# Swapping residues in a nanobody against a DUF4189 protein

The starting design is a nanobody with no settled place on its target, a DUF4189 domain-containing protein from Leptotrichiaceae: the two chains cannot be positioned together with confidence. All structures here are predicted, and each effect on binding is a computed judgment of the interface, not a measurement.

Target sequence: MMKKIIMLFIIMSFFSFSYYDYYGAIALNLNTGYSGYSYNYRNQYDAERAALRHCGRACRIIVSYKNSCAAVAWSASTGAYGWYSSRNPRNNNLGAKKYCRYRDCQVVSNVCTSW

Starting design: QVQLQESGGGLVQAGDSLRLSCTTSGSIFPGMVFGWFRQAPGEEREFGASIRDDGDTDYADSVKGRFTISRDNAKNTVYLQMNSLKAEDTAVYYCAADPGGGSSFSDFAQYWGQGTQVTVSS

Here is the predicted structure of the unmutated complex.
């Protein structure tokens, strides 16, 4: 009985997983609405560089996120944008469009990291 | 391109009021968010207040209740009314503008003014 309990406890200890922070970012070209993104990077700096590399020269980082999701929306008629970040991708789409504020706002990126 | 020009800074005594103005020009988008930031000597720039096109405002805790941001779209001007000024409010004040927003205001607004000095003597 006690040897089986100790064995079970040792097995559970071997399944203790290291927890990693996963970083991502979303970049946007404010003039065109083209969007680049990154996810599952080990730090914020590398995540942001990767999002900018995807997006191109004229892009700006809009949001950085960790162990979560984010979305960006953009209005072609005004150049306005909005963003929202939470672990719920549907709420992020709605929040990004809400903060973008124009009827023609469309989500251009919705991405998640692992966690 | 958006141009921002601050004015109204100066030397005042603790307890005084001061009103800053930020004249805006250029390619102003209807949904553009405006804000005021400040930077004390040797410190990082910090958020003070922001105002959206629908009138929604946000304030840093350190100024809440004492400062009021407002905008007059007919005059292309954003204001910061500063009441009950303290020595800790001494800083260069910057007007900022950004074409978007989110669940929190970003310290990396796209457009910045040159700043205006506010000095509060005790």
């Amino acid at each position: 009985m006690m040897k089986k309990i100790i064995m079970l406890f040792i097995i559970m200890s071997f399944f203790s997983f290291s927890y990693y922070d996963y970083y991502g970012a979303i970049a946007l070209n404010l003039n065109t609405g083209y969007s680049g993104y990154s996810y599952n990077y080990r730090n914020q700096y590398d995540a942001e560089r990767a999002a900018l590399r995807h997006c191109g020269r004229a892009c700006r980082i809009i949001v950085s996120y960790k162990n979560s999701c984010a979305a960006v929306a953009w209005s072609a008629s005004t150049g306005a944008y909005g963003w929202y970040s939470s672990r719920n991708p549907r709420n992020n789409n709605l929040g990004a469009k809400k903060y973008c504020r124009y009827r023609d706002c469309q989500v251009v990126s919705n991405v998640c990291t692992s966690w | 391109q958006v141009q921002l020009q601050e004015s109204g800074g100066g030397l005042v005594q603790a307890g005084d009021s001061l009103r800053l103005s930020c004249t805006t020009s250029g390619s102003i988008f209807p949904g553009m968010v405006f804000g005021w930031f400040r930077q004390a000597p040797g410190e990082e720039r910090e958020f003070g207040a922001s105002i959206r096109d629908d009138g929604d405002t946000d304030y840093a805790d350190s100024v809440k209740g004492r400062f009021t941001i407002s905008r007059d779209n007919a005059k292309n001007t954003v204001y910061l009314q500063m009441n009950s000024l303290k020595a800790e409010d001494t800083a260069v004040y910057y007007c900022a503008a950004d074409p978007g927003g989110g669940s929190s205001f970003s310290d990396f607004a796209q457009y910045w003014g040159q700043g205006t000095q506010v000095t509060v003597s005790s």

Residues are numbered sequentially along each chain, not by an antibody scheme. Every swap is in the binder, within its three binding loops, CDR1, CDR2 and CDR3. Each variant is made from the running best and compared with it, beginning with the starting design.

1. The Arg52Gln swap in CDR2 is predicted to be neutral for affinity. Glutamine removes a positive charge while keeping a flexible polar side chain. Neither version has a reliable pose, and the starting design remains the running best.

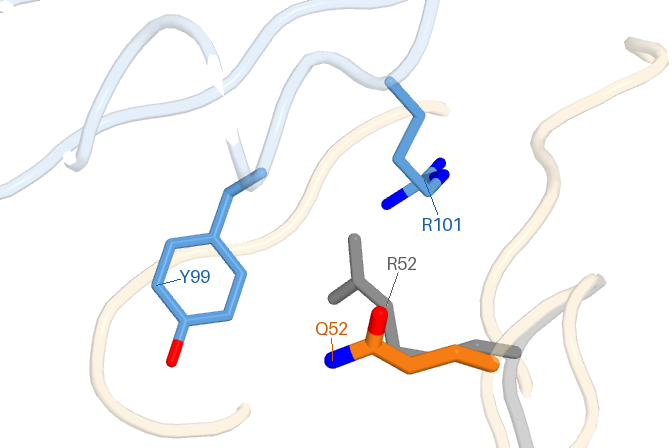
Arg52Gln with target Tyr99 and Arg101, showing the old side chain in gray, the new one in orange and target residues in blue. In every panel, a dashed line is a polar contact in that particular model; the description keeps to bonds found in a majority of the models.

2. The variant with Arg52Lys in CDR2 and Pro99Ala in CDR3 gives about the same predicted affinity. Lysine keeps the charge, and alanine frees the backbone from proline's ring. The binder's placement stays uncertain, and neither swap is kept.

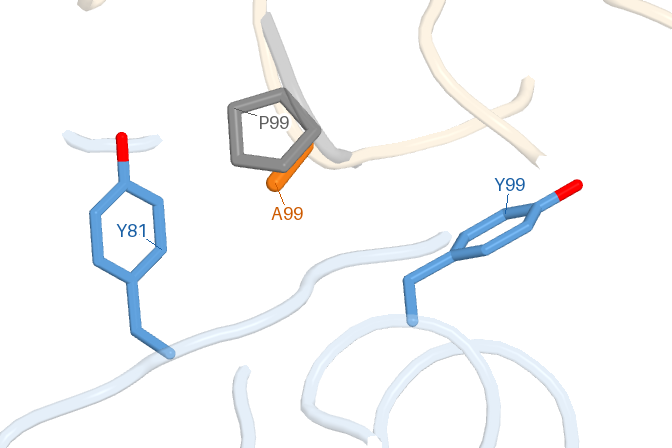
Pro99Ala in an overlay of the two designs, with target Tyr81 and Tyr99.

3. With Pro99Phe and Gly100Met, predicted binding weakens. Both put large hydrophobic side chains into CDR3, which generally pays only if they find a surface to bury against. There are no dependable contacts to explain the loss, and the pair is dropped.

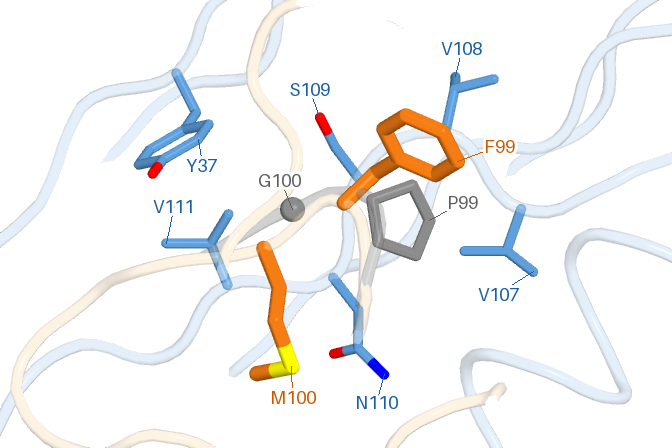
Pro99Phe and Gly100Met in overlay, with target Tyr37 and the stretch from Val107 to Val111.

4. Pro99Gly with Gly102Val is expected to make a looser binder than the running best. The first swap adds backbone freedom to CDR3, while the second restricts it a little further along. With the pose still unresolved, the cause is unclear, and both are left behind.

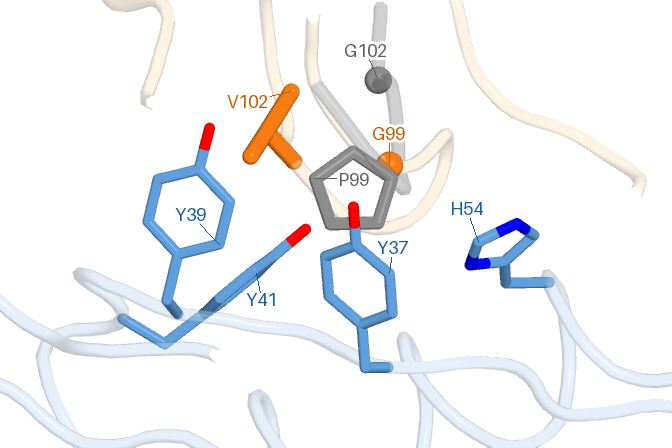
Pro99Gly and Gly102Val in overlay, with target Tyr37, Tyr39, Tyr41 and His54.

5. The Arg52Gly swap leaves computed affinity about where it is, and is not kept. Even removing this CDR2 side chain makes little difference, which suggests that the arginine contributes little while the binder lacks a defined site.

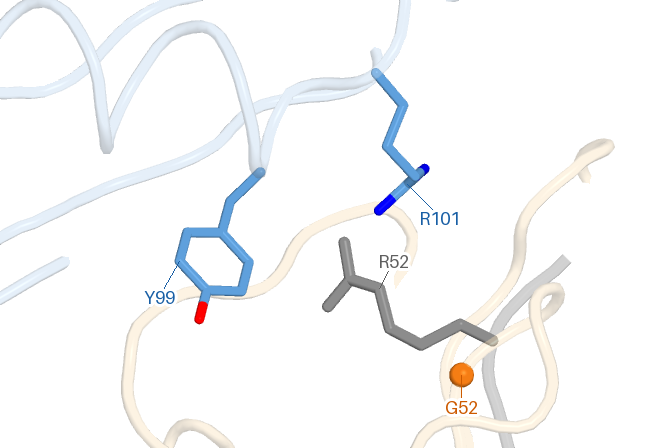
Arg52Gly with target Tyr99 and Arg101.

6. The Gly100Tyr variant shows a predicted loss of affinity and is discarded. Again a bulky residue replaces this CDR3 glycine, this time alone. The loop may need glycine's small size or flexibility, though no trustworthy pose is available to show why.

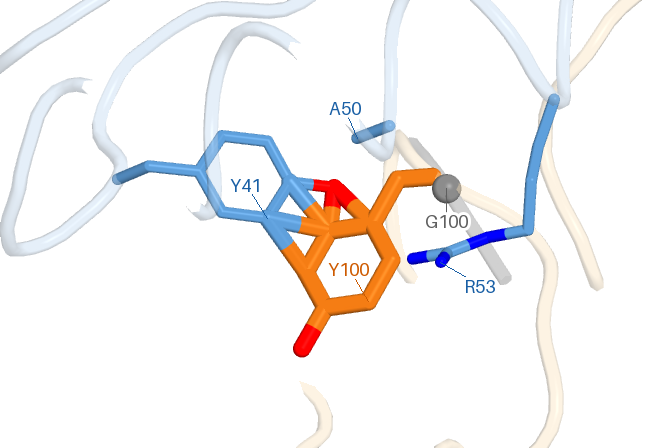
Gly100Tyr in overlay, with target Tyr41, Ala50 and Arg53.

7. With Gly31Arg in CDR1, modelled binding improves. The binder now takes a definite pose, in which its Arg31 rests against target Thr78 and makes a backbone hydrogen bond to target Arg101. Both partners lie in target loops, and arginine's long side chain plausibly offers a foothold there that glycine cannot. This variant becomes the running best.

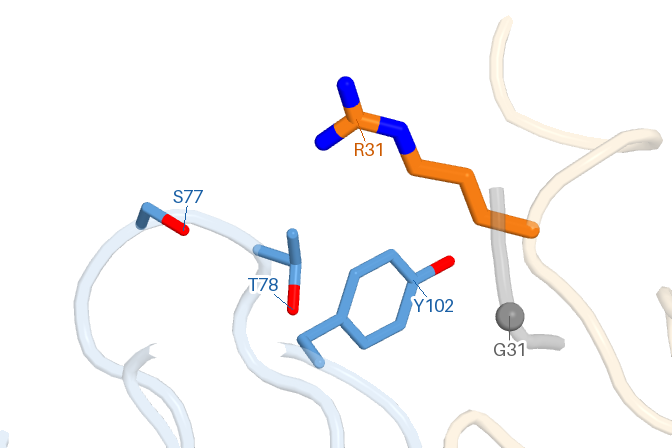
Gly31Arg with target Ser77, Thr78 and Tyr102.

8. Arg52Phe in CDR2 and Asp107Arg in CDR3 are predicted to make a tighter binder. The old Arg52 only grazes target Lys98, Tyr99 and Arg101, two of which share its positive charge. The uncharged phenylalanine ring instead lies against target Tyr99 and Arg101. Binder Asp107 has no lasting partner, whereas Arg107 forms a salt bridge with Glu48 on a target helix. Either change could account for the gain, and both are carried forward.

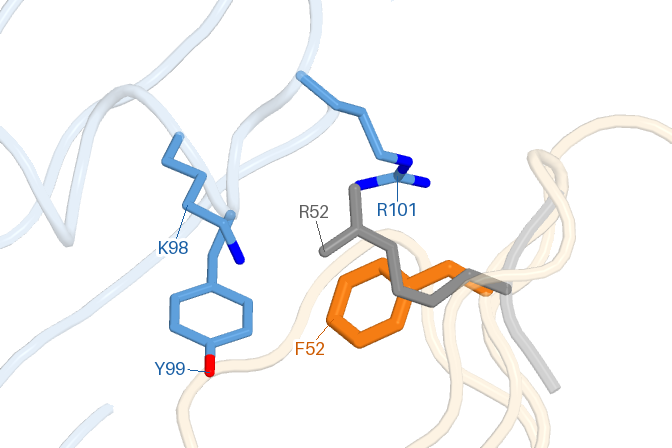
Arg52Phe with target Lys98, Tyr99 and Arg101.

9. The Arg31Gly swap reduces predicted affinity. The restored glycine makes a backbone hydrogen bond to target Tyr102, but arginine's contacts with target Thr78 and Arg101 disappear, as does a hydrogen bond from binder Asp53 to target Tyr102. Arg31 therefore seems to matter even with the other loops engaged, and it stays.

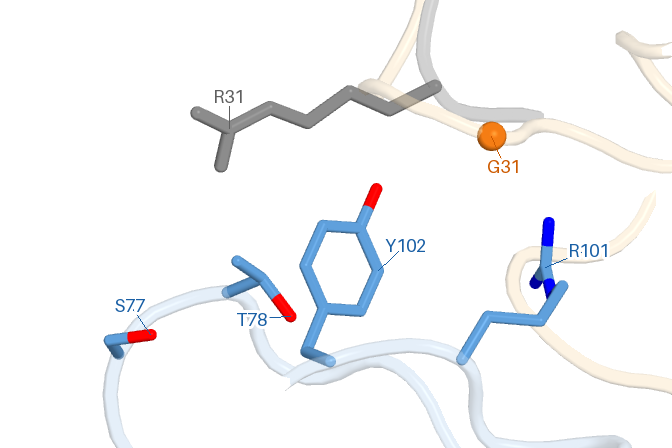
Arg31Gly with target Ser77, Thr78, Arg101 and Tyr102.

10. The variant with Asp98Tyr and Gly101Asn, both in CDR3, suffers a large predicted loss of affinity. In the running best, Asp98 forms a salt bridge with target Arg60, and both touches and hydrogen-bonds to target Tyr81. Binder Gly101 pairs backbone to backbone with Tyr81 and Trp83 on a target strand. After the swaps, the binder can no longer be placed reliably. Tyrosine cannot supply the negative charge, and asparagine may disturb the close backbone pairing, but their effects cannot be separated. Neither is kept.

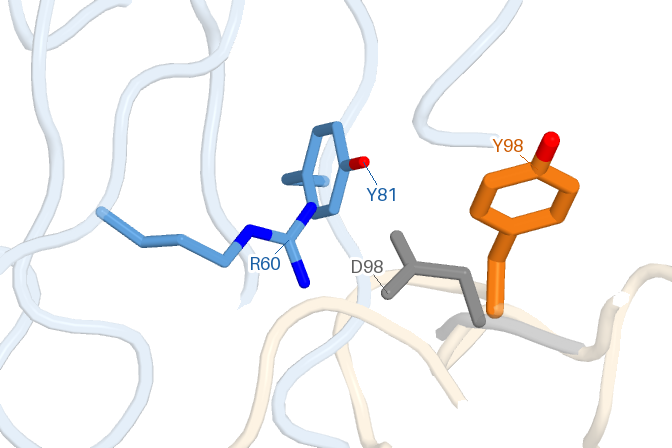
Asp98Tyr in overlay, with target Arg60 and Tyr81.

11. With Phe52Leu and Pro99Asp, computed binding weakens. Leucine still meets target Tyr99 but gives up the ring's contact with target Arg101. Aspartate retains proline's backbone hydrogen bond to that arginine, yet loses its packing against target Leu30 and Tyr81, a surface that probably suits a short charged group poorly. Elsewhere, binder Phe108 gains contact with target Glu48, and binder Asp53 loses its bond to target Tyr102. The running best is unchanged.

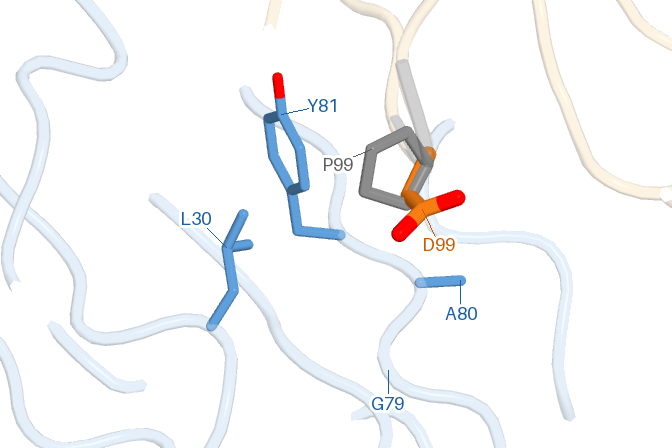
Pro99Asp with target Leu30, Gly79, Ala80 and Tyr81.

12. Pro99Arg is expected to give a tighter binder than the running best. Arginine keeps the contact with target Leu30, probably through the hydrocarbon part of its side chain, although proline's contacts with target Tyr81 and Arg101 go. Around it, binder Gly100 gains a backbone hydrogen bond to target Tyr81, binder Ser103 meets target Tyr99, and binder Arg31 meets target Tyr102. The benefit may thus come from the loops settling differently. Arg99 is carried forward.

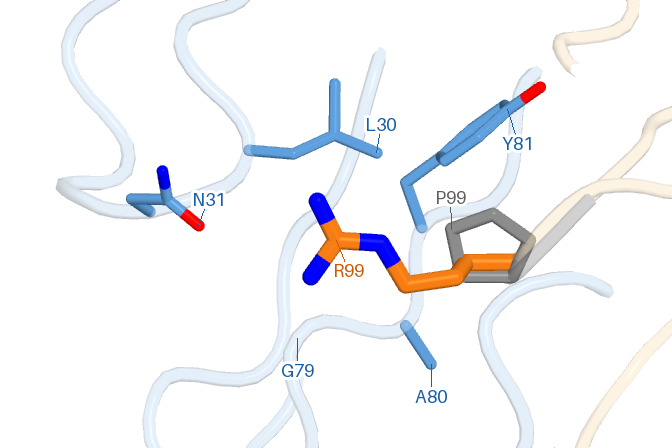
Pro99Arg with target Leu30, Asn31, Gly79, Ala80 and Tyr81.

13. The Phe52Leu swap, now alone, lowers predicted affinity. Where phenylalanine lies against target Tyr99 and Arg101, leucine merely brushes the tyrosine. Binder Arg31 and Arg99 gain hydrogen bonds with target Arg101, but Arg31 also brings its positive charge close to that residue. Binder Asp53, Arg99 and Gly100 lose their links to target Tyr102, Leu30 and Tyr81, respectively. Hydrophobicity alone appears insufficient at this position, and the broad, flat ring of Phe52 stays.

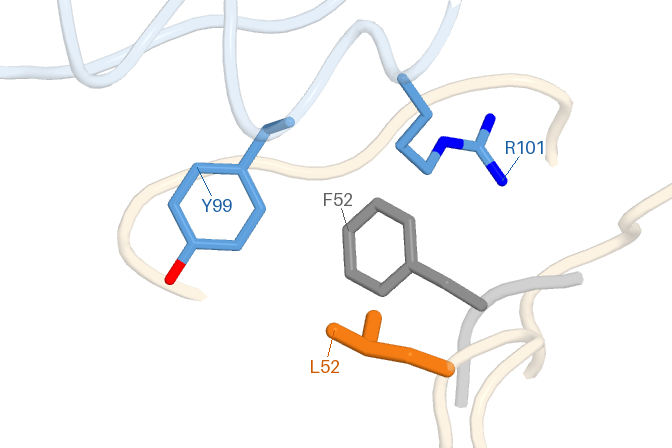
Phe52Leu with target Tyr99 and Arg101.

14. The variant with Gly102Tyr and Ser106Gln in CDR3 shows a steep fall in predicted affinity. The original residues make only glancing contact, Gly102 with target Trp83 and Tyr99, and Ser106 with target Ile62 and Tyr81. Enlarging both leaves the binder without a credible pose, so light contact need not mean spare room. Either swap could be responsible, and both are dropped.

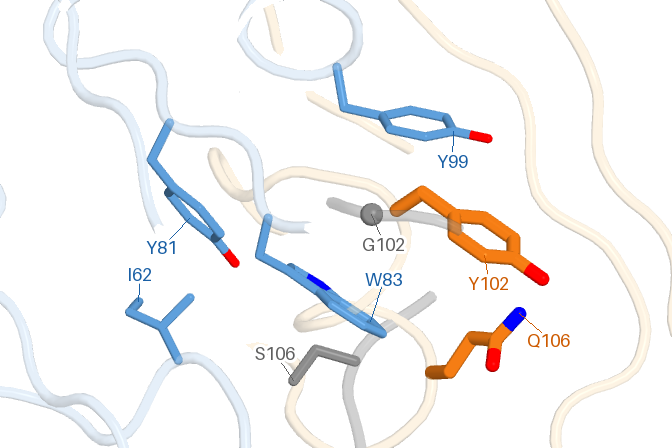
Gly102Tyr and Ser106Gln in overlay, with target Ile62, Tyr81, Trp83 and Tyr99.

15. With Val33Tyr in CDR1, modelled binding weakens. Valine hardly reaches target Arg101, while tyrosine presses against it and hydrogen-bonds both to it and to the backbone of target Tyr99. However, binder Asp53, Gly100 and Ser103 lose their contacts with target Tyr102, Tyr81 and Tyr99, respectively. The larger side chain seems to win local contacts at the expense of the other loops, so Val33 remains.

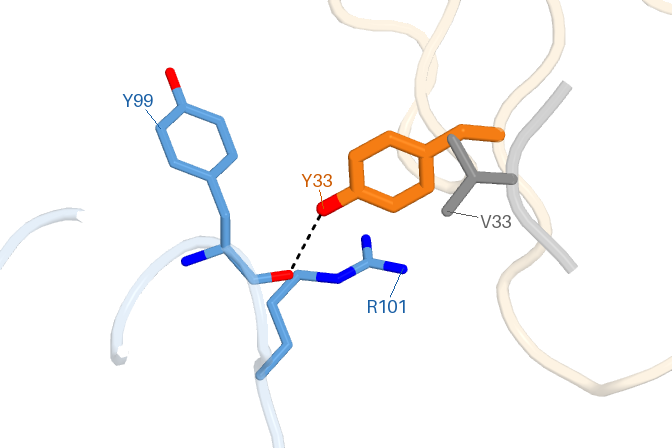
Val33Tyr with target Tyr99 and Arg101.

16. Asp54Asn in CDR2 and Gly101Tyr in CDR3 are predicted to make a looser binder. Asparagine removes a negative charge and a faint contact with target Arg101. The new tyrosine keeps glycine's backbone bond to target Trp83 and leans on target Tyr99, while binder Ser103 trades its contact with that residue for a backbone bond to target Trp83. Binder Gly100 loses its bond to target Tyr81, and binder Phe108 leaves target Glu48. Lost charge, a shifted CDR3 or both may be the cause, and neither swap is kept.

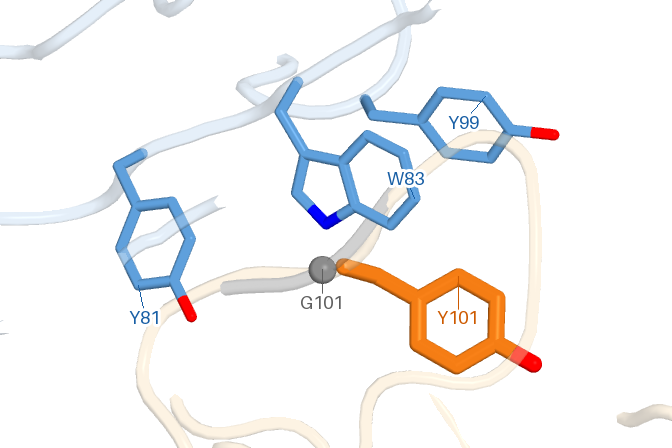
Gly101Tyr with target Tyr81, Trp83 and Tyr99.

17. The Ser103Pro and Gln110Pro swaps in CDR3 enhance predicted affinity. Ser103 sits against target Tyr84 and Tyr99, and proline, whose nonpolar ring suits aromatic faces, adds target Trp83. Binder position 110 only skims target Arg60 before and after. Binder Arg99 gains a hydrogen bond to target Asn31, and binder Gly101 pairs with the backbone of target Tyr81. In exchange, binder Arg31 loses its backbone bond to target Arg101, and binder Phe108 loses packing with target Glu48 and a backbone bond to target Arg60. The contacts point toward Pro103, but either proline could help by stiffening the loop. Both are carried forward.

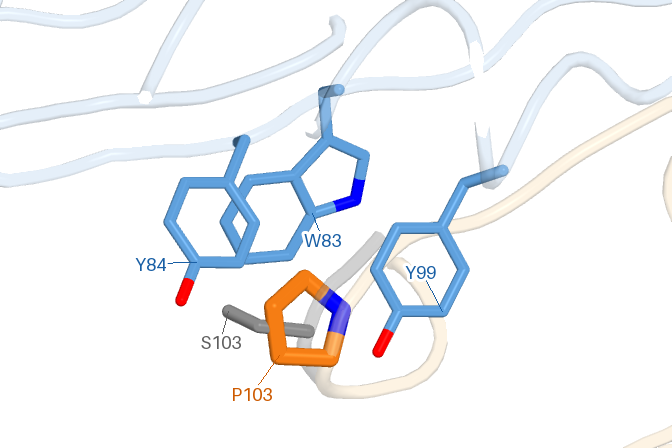
Ser103Pro with target Trp83, Tyr84 and Tyr99.

18. The Gly100Ile variant brings a large computed loss of affinity. Glycine's backbone hydrogen bond to target Tyr81 gives way to side-chain packing against target Cys100 and Arg101. CDR2 suffers too: binder Phe52 loses contact with target Arg101, and binder Asp53 and Asp58 lose hydrogen bonds to target Tyr102 and Tyr99. The branched side chain probably wedges into space that both loops need for a close approach. Gly100 stays.

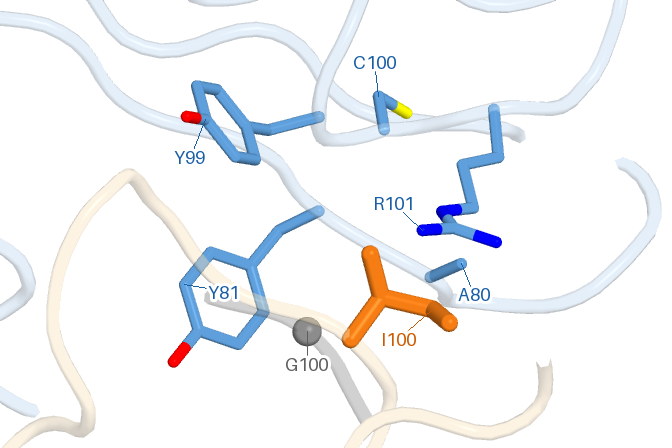
Gly100Ile with target Ala80, Tyr81, Tyr99, Cys100 and Arg101.

19. With Phe105Met in CDR3, predicted binding improves. Neither side chain touches the target consistently, so direct contacts do not explain the gain. The loop may shift, since binder Ser104 and Phe108 gain backbone hydrogen bonds to target Trp83 and Arg60. The bond from binder Asp53 to target Tyr102 disappears here as it does in several losing variants, which suggests it is dispensable. Met105 is kept.

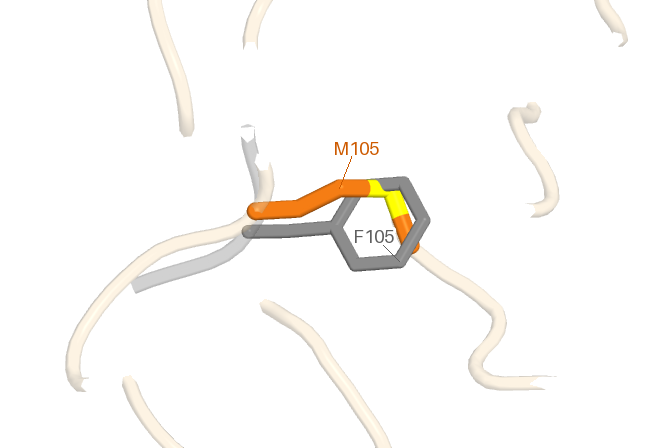
Phe105Met, with no target residue near enough to be drawn.

The overall best is variant 19, which carries Gly31Arg, Arg52Phe, Pro99Arg, Ser103Pro, Phe105Met, Asp107Arg and Gln110Pro. It is predicted to bind far better than the starting design, and its interface is modelled with confidence.

Final design: QVQLQESGGGLVQAGDSLRLSCTTSGSIFPRMVFGWFRQAPGEEREFGASIFDDGDTDYADSVKGRFTISRDNAKNTVYLQMNSLKAEDTAVYYCAADRGGGPSMSRFAPYWGQGTQVTVSS

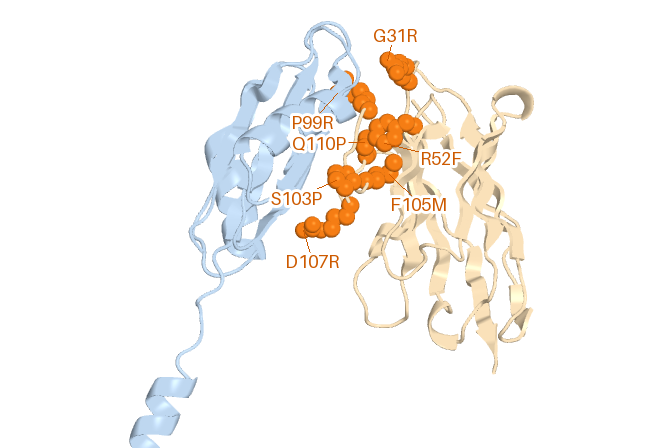
The whole final complex, with the target in pale blue, the binder in pale orange and side chains that differ from the start as orange spheres.

Against this target, the predictions favor a CDR3 that lays its backbone along the strand bearing target Tyr81 and Trp83. Binder Gly100 and Gly101 make hydrogen bonds there, and Pro103 fits against the aromatic group of target Trp83, Tyr84 and Tyr99. In CDR2, they favor an aromatic ring over leucine at binder position 52, facing target Tyr99 and Arg101. Arginine is preferred at binder position 31, beside target Arg101 and Tyr102 despite the nearby like charge, and at position 99, beside target Leu30 and Asn31. Methionine is preferred to phenylalanine at binder position 105, apparently for indirect reasons.

Opposite charges surround this core in the final model. Binder Asp98 pairs with target Arg60, binder Asp54 and Asp56 with target Arg101, and binder Arg107 with target Glu48, although no variant tests any of these alone. Binder Asp58 adds a hydrogen bond to target Tyr99, while binder Ser106 and Phe108 hold the strand at target Arg60 and Ile61.

The predictions chiefly disfavor added bulk where the loops approach the target closely. Every variant that replaces binder Gly100, Gly101 or Gly102 fares worse, with the clearest evidence at position 100, the only one of them changed alone. Enlarging binder Val33 to tyrosine is also unfavorable despite its new hydrogen bonds, so a new contact is best weighed against what it displaces across the rest of the interface.